# Side-chain replacements in a nanobody against DsrE

The target was the sulfur reduction protein DsrE from a Candidatus Bathyarchaeota archaeon. Its site spanned strands, helices and loops, with hydrophobic side chains lying among charged ones.

Target sequence: MIVLSSSKHLTIILLSSPESQNASISLKIAGKAVDKGYMVKLFLHGEAVGIARVNDPRFNSTLKTLIDKGVEVRVCAQCAAARGYVDNDLKSRELNEKIIIGGFSDLATYLKVSDKVLSIS

Starting nanobody (VHH, 116 residues): EVQLVESGGGQVETGGSLRLSCQASGSTFIALENAWFRQRPGKEREFVATIYSEGDATTYGSSVKGRFTISRDNAKSTVYLQMNSLKPEDTAVYYCYAVYNDEASWGQGTQVTVSS

The predicted pose of the binder on its target:
Amino acid sequence: MIVLSSSKHLTIILLSSPESQNASISLKIAGKAVDKGYMVKLFLHGEAVGIARVNDPRFNSTLKTLIDKGVEVRVCAQCAAARGYVDNDLKSRELNEKIIIGGFSDLATYLKVSDKVLSIS
Amino acid sequence: EVQLVESGGGQVETGGSLRLSCQASGSTFIALENAWFRQRPGKEREFVATIYSEGDATTYGSSVKGRFTISRDNAKSTVYLQMNSLKPEDTAVYYCYAVYNDEASWGQGTQVTVSS
């Protein structure tokens, strides 16, 4: 056992449209990283917030699998509101219930503590 | 500097229960996130459970969902993992993990052994 204290933290910032190959590739990277023991944070901004829609058959099953593996998924609150996915209280029936809406200030902390950061647009 | 110390590991028979504790020292703030991971013999470290400070949301690995419960007591700076209906495949070193505003920390691990 070489060093148990070394950090295995990956933050992924995804801005790509759900229509982009980058969206599906980013979810695959997250899955492989968490399988290798990374603590993975996935932040969805801009058009990427559409990936988190609970009834989207392209991503719904994949996101549930990632969340069950410990990938934290967050969506930009302003981006979600602009697209009508959340109400005035930032509540949503359009987005997966396990997804965290907001928390942009936490992104700065996760960027600071991450070993790797990927920004995909 | 935050230090995390796990306790509560040990040996238990299949079907039994254990409660792991993780106490933080060196911080006056509540963690943004607390988690448990485990490393089974010959396997990569894998996710077990997470509890987030925002909304107290919890997430569980599929192999432990319904059997394990993560909780925390902020007054004691302690995070718990209640492990019920234990199986031999739950045998692993269990590590606690926490994220604070300026650092992420891991504990040293505690061994859990589930015998047939």

Residues are numbered sequentially along each chain, not by an antibody scheme. Every structure and binding effect was computed rather than measured.

At the outset, the binder's framework lay against target L4, M39 and I67 to G70. CDR1 reached target K41, D106, T109 and Y110, CDR2 covered E72 and I100, and CDR3 met H9, M39, T109 and Y110. Each round was built on, and compared with, the best design so far.

## Round 1: Y52N

Y52N in CDR2 was predicted to weaken binding and was dropped. Tyrosine had rested on target E72 and I100, a surface that asparagine may be too small to cover, although the variant could not be placed reliably.

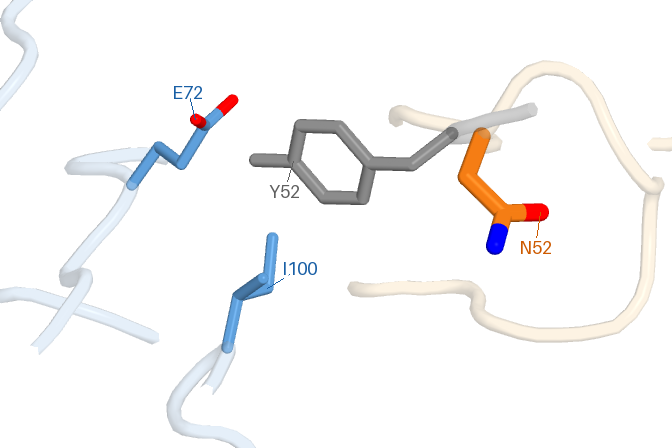
Y52N overlaid on the earlier pose near target E72 and I100, with the old side chain gray, the new orange and target residues blue. These views use one predicted model apiece and draw its polar contacts as dashes; the text counts only contacts that most of the models share.

## Round 2: Y97F

Predicted affinity decreased with Y97F in CDR3, so tyrosine stayed. It had hydrogen-bonded to target H9 and lain against M39. The variant's pose was uncertain, but phenylalanine lacks only the hydroxyl, suggesting that this group mattered.

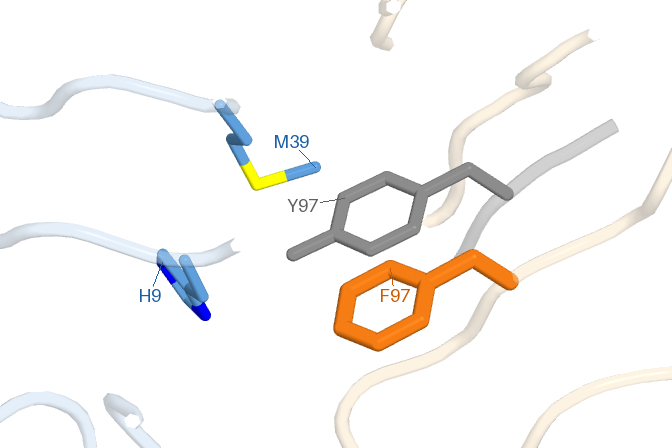
Y97F beside target H9 and M39.

## Round 3: D102E and A104Y

Together, the CDR3 replacements D102E and A104Y were predicted to stabilize the complex, and both were carried forward. Aspartate had only grazed target K112, whereas the longer glutamate formed a salt bridge with it. Alanine had scarcely reached target V113, while tyrosine lay against H9 and hydrogen-bonded to the S7 backbone. Greater reach plausibly helped, though the two contributions could not be separated.

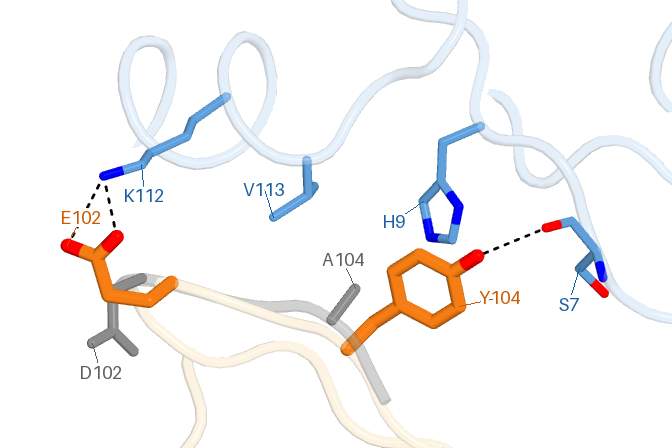
D102E and A104Y with target S7, H9, K112 and V113.

## Round 4: Y52H

Y52H left predicted affinity about the same and was not adopted. Histidine preserved the packing against target E72 and I100 and added a hydrogen bond to E72, while binder L32 gained contact with target Y110. A smaller ring apparently sufficed, but the added contacts brought no evident benefit.

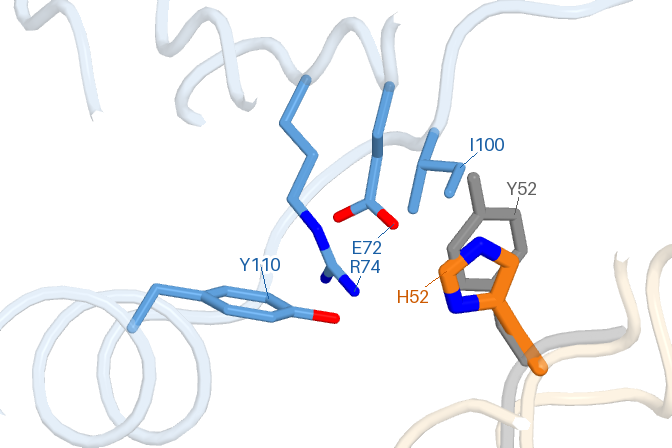
Y52H among target E72, R74, I100 and Y110.

## Round 5: E102P and Y104N

The variant carrying E102P and Y104N was predicted to bind much more weakly and was discarded. No dependable pose emerged. Proline could not keep the salt bridge to target K112 and may have distorted CDR3, while asparagine offered less surface than tyrosine to target H9. Either could have been responsible.

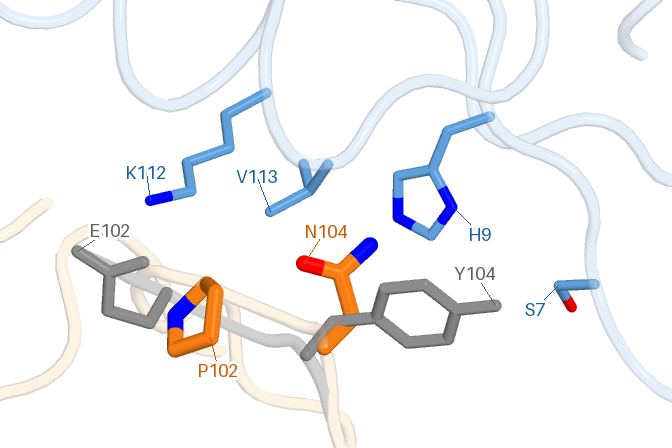
E102P and Y104N overlaid on the earlier pose near target S7, H9, K112 and V113.

## Round 6: L32Q

In CDR1, L32Q was predicted to destabilize the complex, and leucine was retained. Leucine had touched target D106 and T109; glutamine held only T109, adding a hydrogen bond there. Binder R45 also lost contact with target L4. The new bond may not have repaid the lost packing.

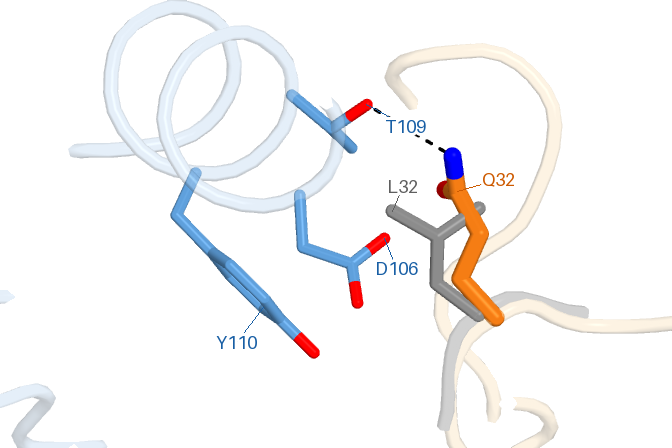
L32Q beside target D106, T109 and Y110.

## Round 7: Y104L

Predicted affinity decreased sharply with Y104L, which was rejected. Leucine could not reproduce tyrosine's hydrogen bond to the target S7 backbone and may have fitted poorly against H9. Without a trustworthy pose, the size of the loss remained unexplained.

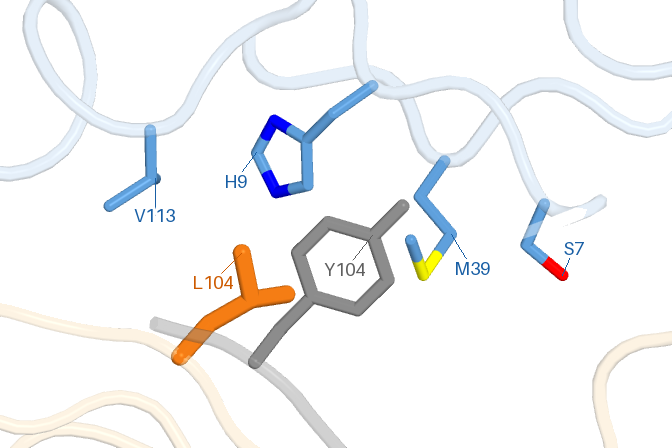
Y104L with target S7, H9, M39 and V113.

## Round 8: N101L and Y104R

Combining N101L with Y104R was predicted to weaken binding greatly, and neither was kept. Binder N101 had by then only brushed target T109 and K112, whereas Y104 engaged S7 and H9. A flexible cation may have substituted poorly for the ring, but the pose was unresolved and leucine could also have contributed.

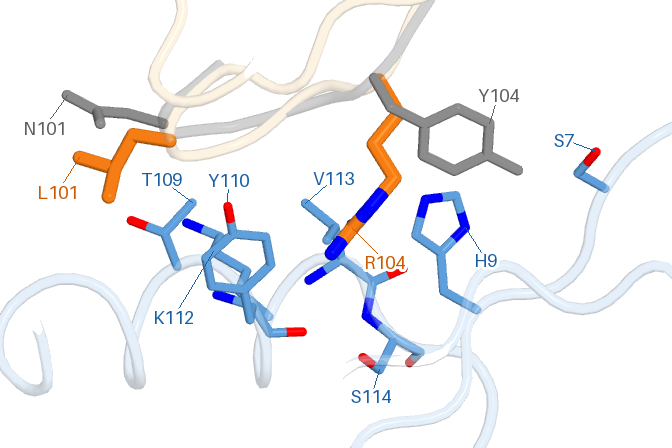
N101L and Y104R overlaid on the earlier pose near target S7, H9, T109 and K112.

## Round 9: Y97M

Y97M was predicted to destabilize the complex severely and was set aside. Its geometry was uncertain, but methionine has neither tyrosine's hydroxyl for target H9 nor its ring for M39. The milder loss with phenylalanine suggested that both features counted.

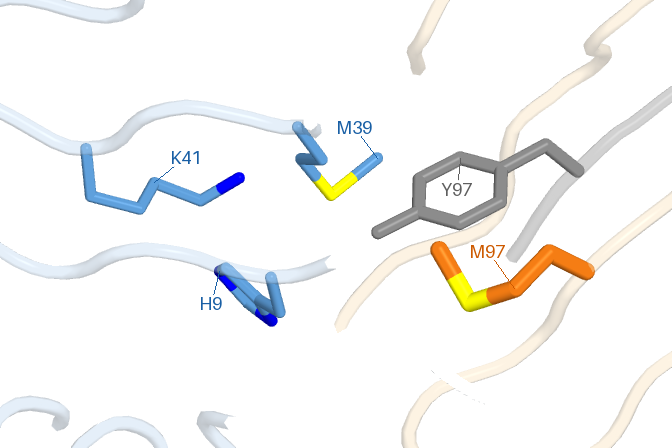
Y97M beside target H9, M39 and K41.

## Round 10: L32R and Y100D

With L32R and Y100D, the nanobody was predicted to bind far more weakly, so both were dropped. Leucine had rested on target D106 and T109, and Y100 in CDR3 had skimmed target T109 and V113. Partly burying new charges against this helix may have been costly, though no reliable pose was available to show it.

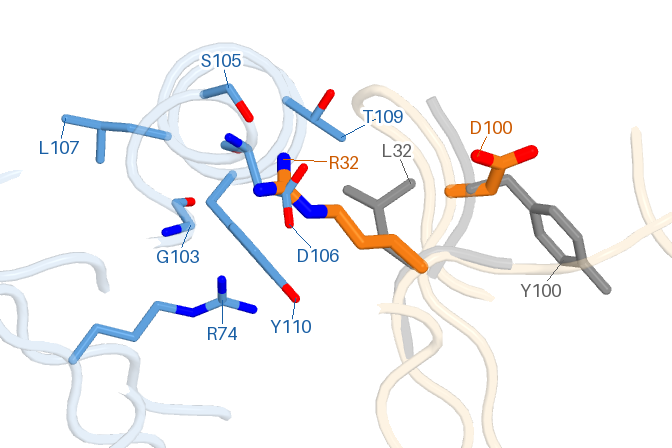
L32R and Y100D overlaid on the earlier pose near target R74, D106, T109 and Y110.

## Round 11: G55R and Y100F

Predicted affinity increased with G55R and Y100F, and both entered the best design so far. In CDR2, glycine had lacked a steady partner, while arginine made glancing contact with target D89 and L90. Phenylalanine kept tyrosine's faint contact with target T109 but not V113. Attraction between arginine and D89 was conceivable, but such marginal contacts did not explain the gain or identify its source.

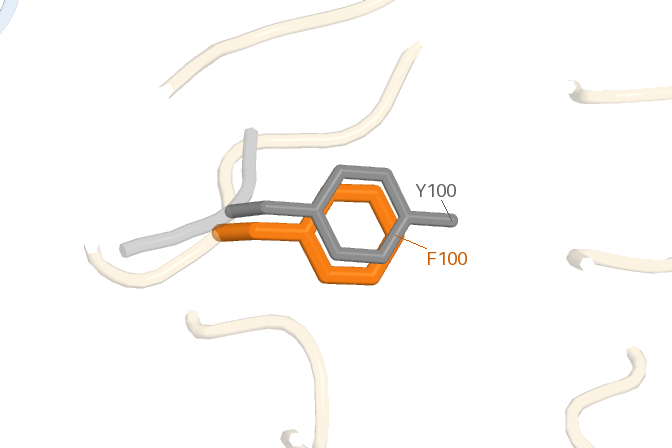
Y100F, with no target residue near enough to be drawn.

## Round 12: A57L

A57L in CDR2 was predicted to strengthen binding and was kept. Alanine had hardly reached target I100; leucine settled against target K98, which also gained a backbone hydrogen bond from binder T58. Target D106 lost both its contact with binder L32 and its proximity to the like-charged binder E54. Leucine may have secured the loop by covering the hydrocarbon part of the lysine.

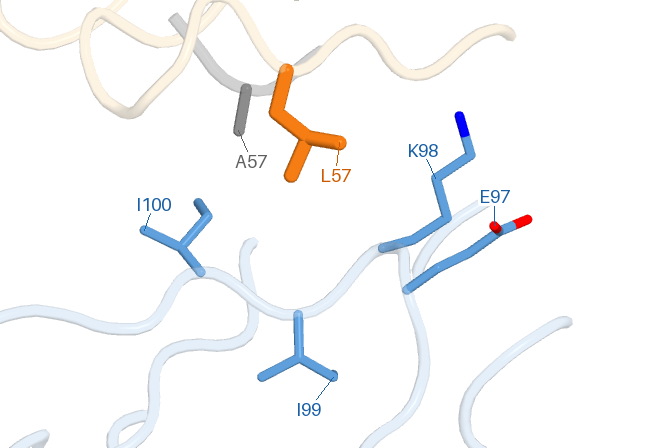
A57L alongside target E97, K98, I99 and I100.

## Round 13: E33Y and Y104H

Pairing E33Y with Y104H was predicted to destabilize the complex greatly, and the pair was rejected. In CDR1, glutamate had formed a salt bridge with target K41 and a hydrogen bond with Y110; in a shifted pose, tyrosine lay against H9 instead. Histidine at 104 retained the bond to the target S7 backbone but leaned on S7 in place of H9 and V113. Binder Y52 left target I100 for T109 and Y110, and binder L32 lost T109. Added bulk at 33 may have driven the shift, although neither replacement was tested alone.

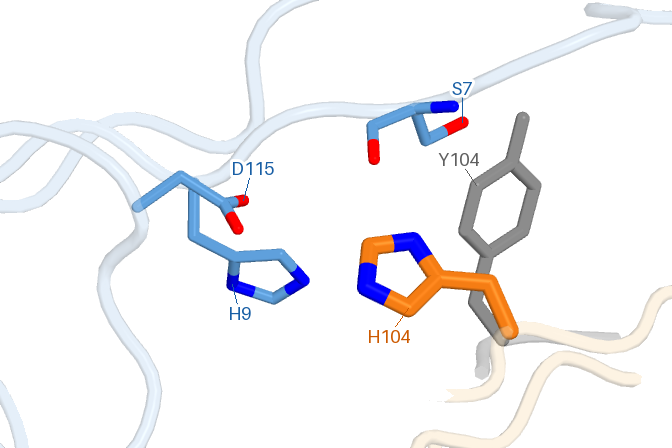
Y104H near target S7, H9 and D115, with the old binder overlaid on the new pose.

## Round 14: Y52R

The Y52R variant was predicted to bind more weakly and was not retained. Arginine kept the packing against target E72 and I100 and formed a salt bridge with E72, but also approached the positive K41. Binder Y104 lost its bond to target S7. Repulsion and the loss of a rigid ring may have outweighed the new ion pair.

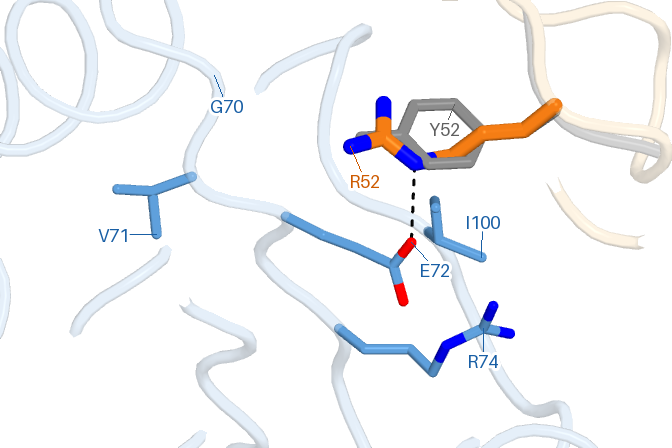
Y52R among target G70, V71, E72, R74 and I100.

## Round 15: Y52F

Predicted affinity was essentially unchanged by Y52F, so tyrosine remained. Phenylalanine covered target E72 and I100 as before, suggesting that the hydroxyl was dispensable. Elsewhere, binder E33 gained contacts with target R74 and Y110, and binder R55 bonded to the target I99 backbone, while binder Y104 lost its bond to S7.

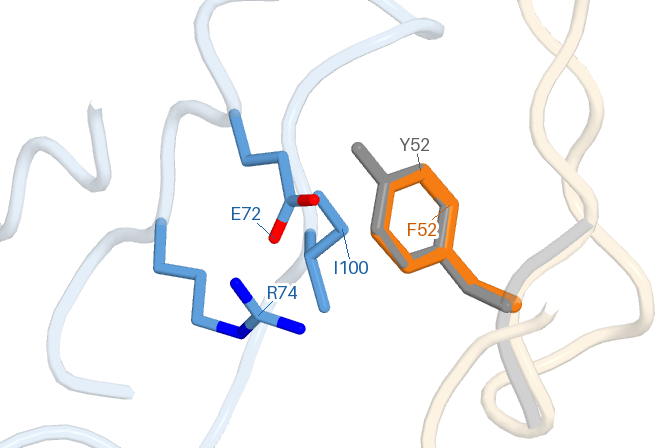
Y52F beside target E72, R74 and I100.

## Round 16: Y104V

Y104V was predicted neither to strengthen nor to weaken binding appreciably, and was not adopted. Valine lost the bond to target S7 but maintained the packing against H9 and V113. New hydrogen bonds from binder R55 and Y97, to the target I99 backbone and K41 respectively, may have compensated. Tyrosine thus seemed replaceable here; leucine's earlier loss might reflect its different shape or the earlier design.

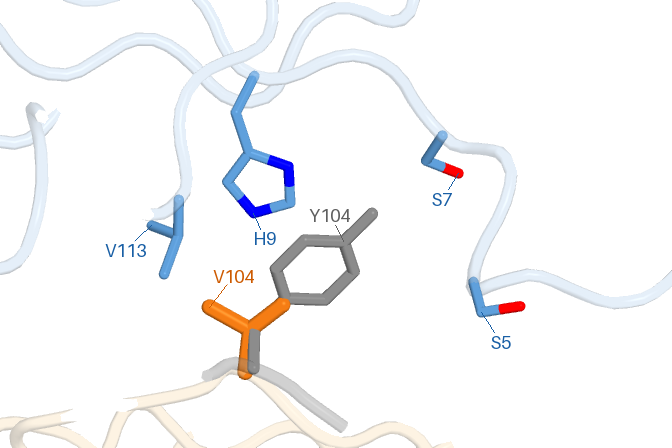
Y104V with target S5, S7, H9 and V113.

## Round 17: E33T

E33T increased predicted affinity and was carried forward. Glutamate had paired with target K41 but sat close to the negative E72. Threonine gave up the salt bridge, kept a hydrogen bond to Y110 and added one to E72. Binder Y97 now bonded to target K41, and binder E54 paired with target R74, though it again neared D106. A small neutral hydroxyl side chain probably suited these mixed charges by relieving repulsion.

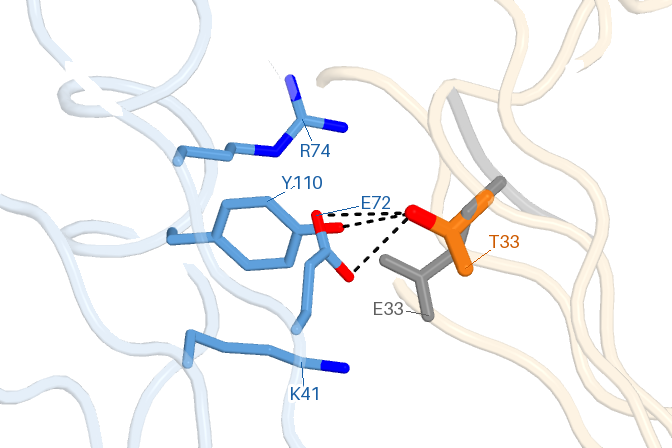
E33T among target K41, E72, R74 and Y110.

## Round 18: Y52F

Repeated in the design carrying T33, Y52F made no appreciable difference to predicted affinity, and tyrosine stayed. Both rings rested on target E72 and I100, again suggesting that packing mattered more than the hydroxyl.

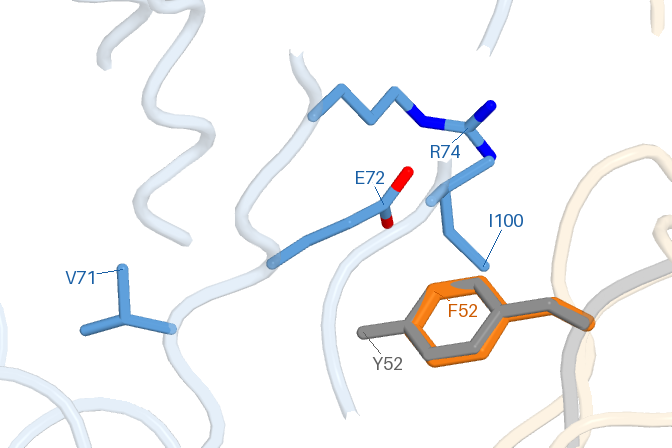
Y52F with target V71, E72, R74 and I100.

## The design with E33T, G55R, A57L, Y100F, D102E and A104Y

The overall best design arose in round 17 and was predicted to bind far more tightly than the starting nanobody, through a confidently modelled interface.

Final sequence: EVQLVESGGGQVETGGSLRLSCQASGSTFIALTNAWFRQRPGKEREFVATIYSERDLTTYGSSVKGRFTISRDNAKSTVYLQMNSLKPEDTAVYYCYAVFNEEYSWGQGTQVTVSS

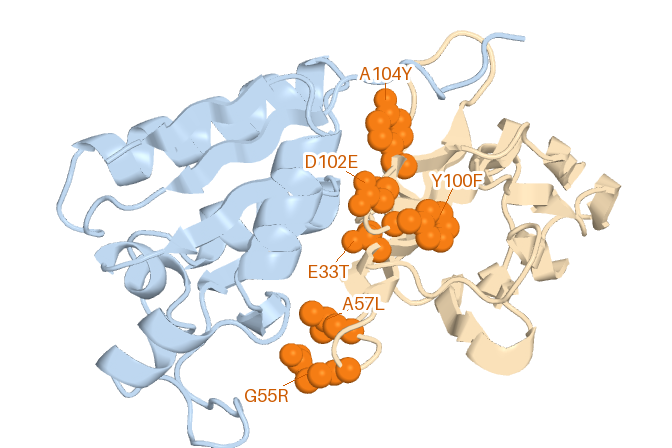
The final complex, with the target pale blue, the binder pale orange and side chains differing from the start as orange spheres.

The modelled interface rested on the CDRs and a broad framework surface, where binder F37, Y95 and W106 covered target L4 and M39, and binder F47 covered D68 to G70. Those framework residues were never varied.

In CDR1 and CDR2, the predictions favored leucine at 32 against target T109, a small neutral hydrogen-bonding residue at 33 by E72 and Y110, an aromatic ring at 52 over E72 and I100, and leucine at 57 against K98. In CDR3, they favored tyrosine at 97 for target H9 and M39, and tyrosine or valine at 104 against H9 and V113. Binder E102, which paired with target K112, was favored only in a double replacement, as were R55 and F100.

The predictions disfavored glutamine at 32, asparagine or arginine at 52, phenylalanine or methionine at 97, and leucine at 104, along with every pair that put asparagine, arginine or histidine at 104. Overall, they favored preserving close packing and weighing each salt bridge against the like charges beside it.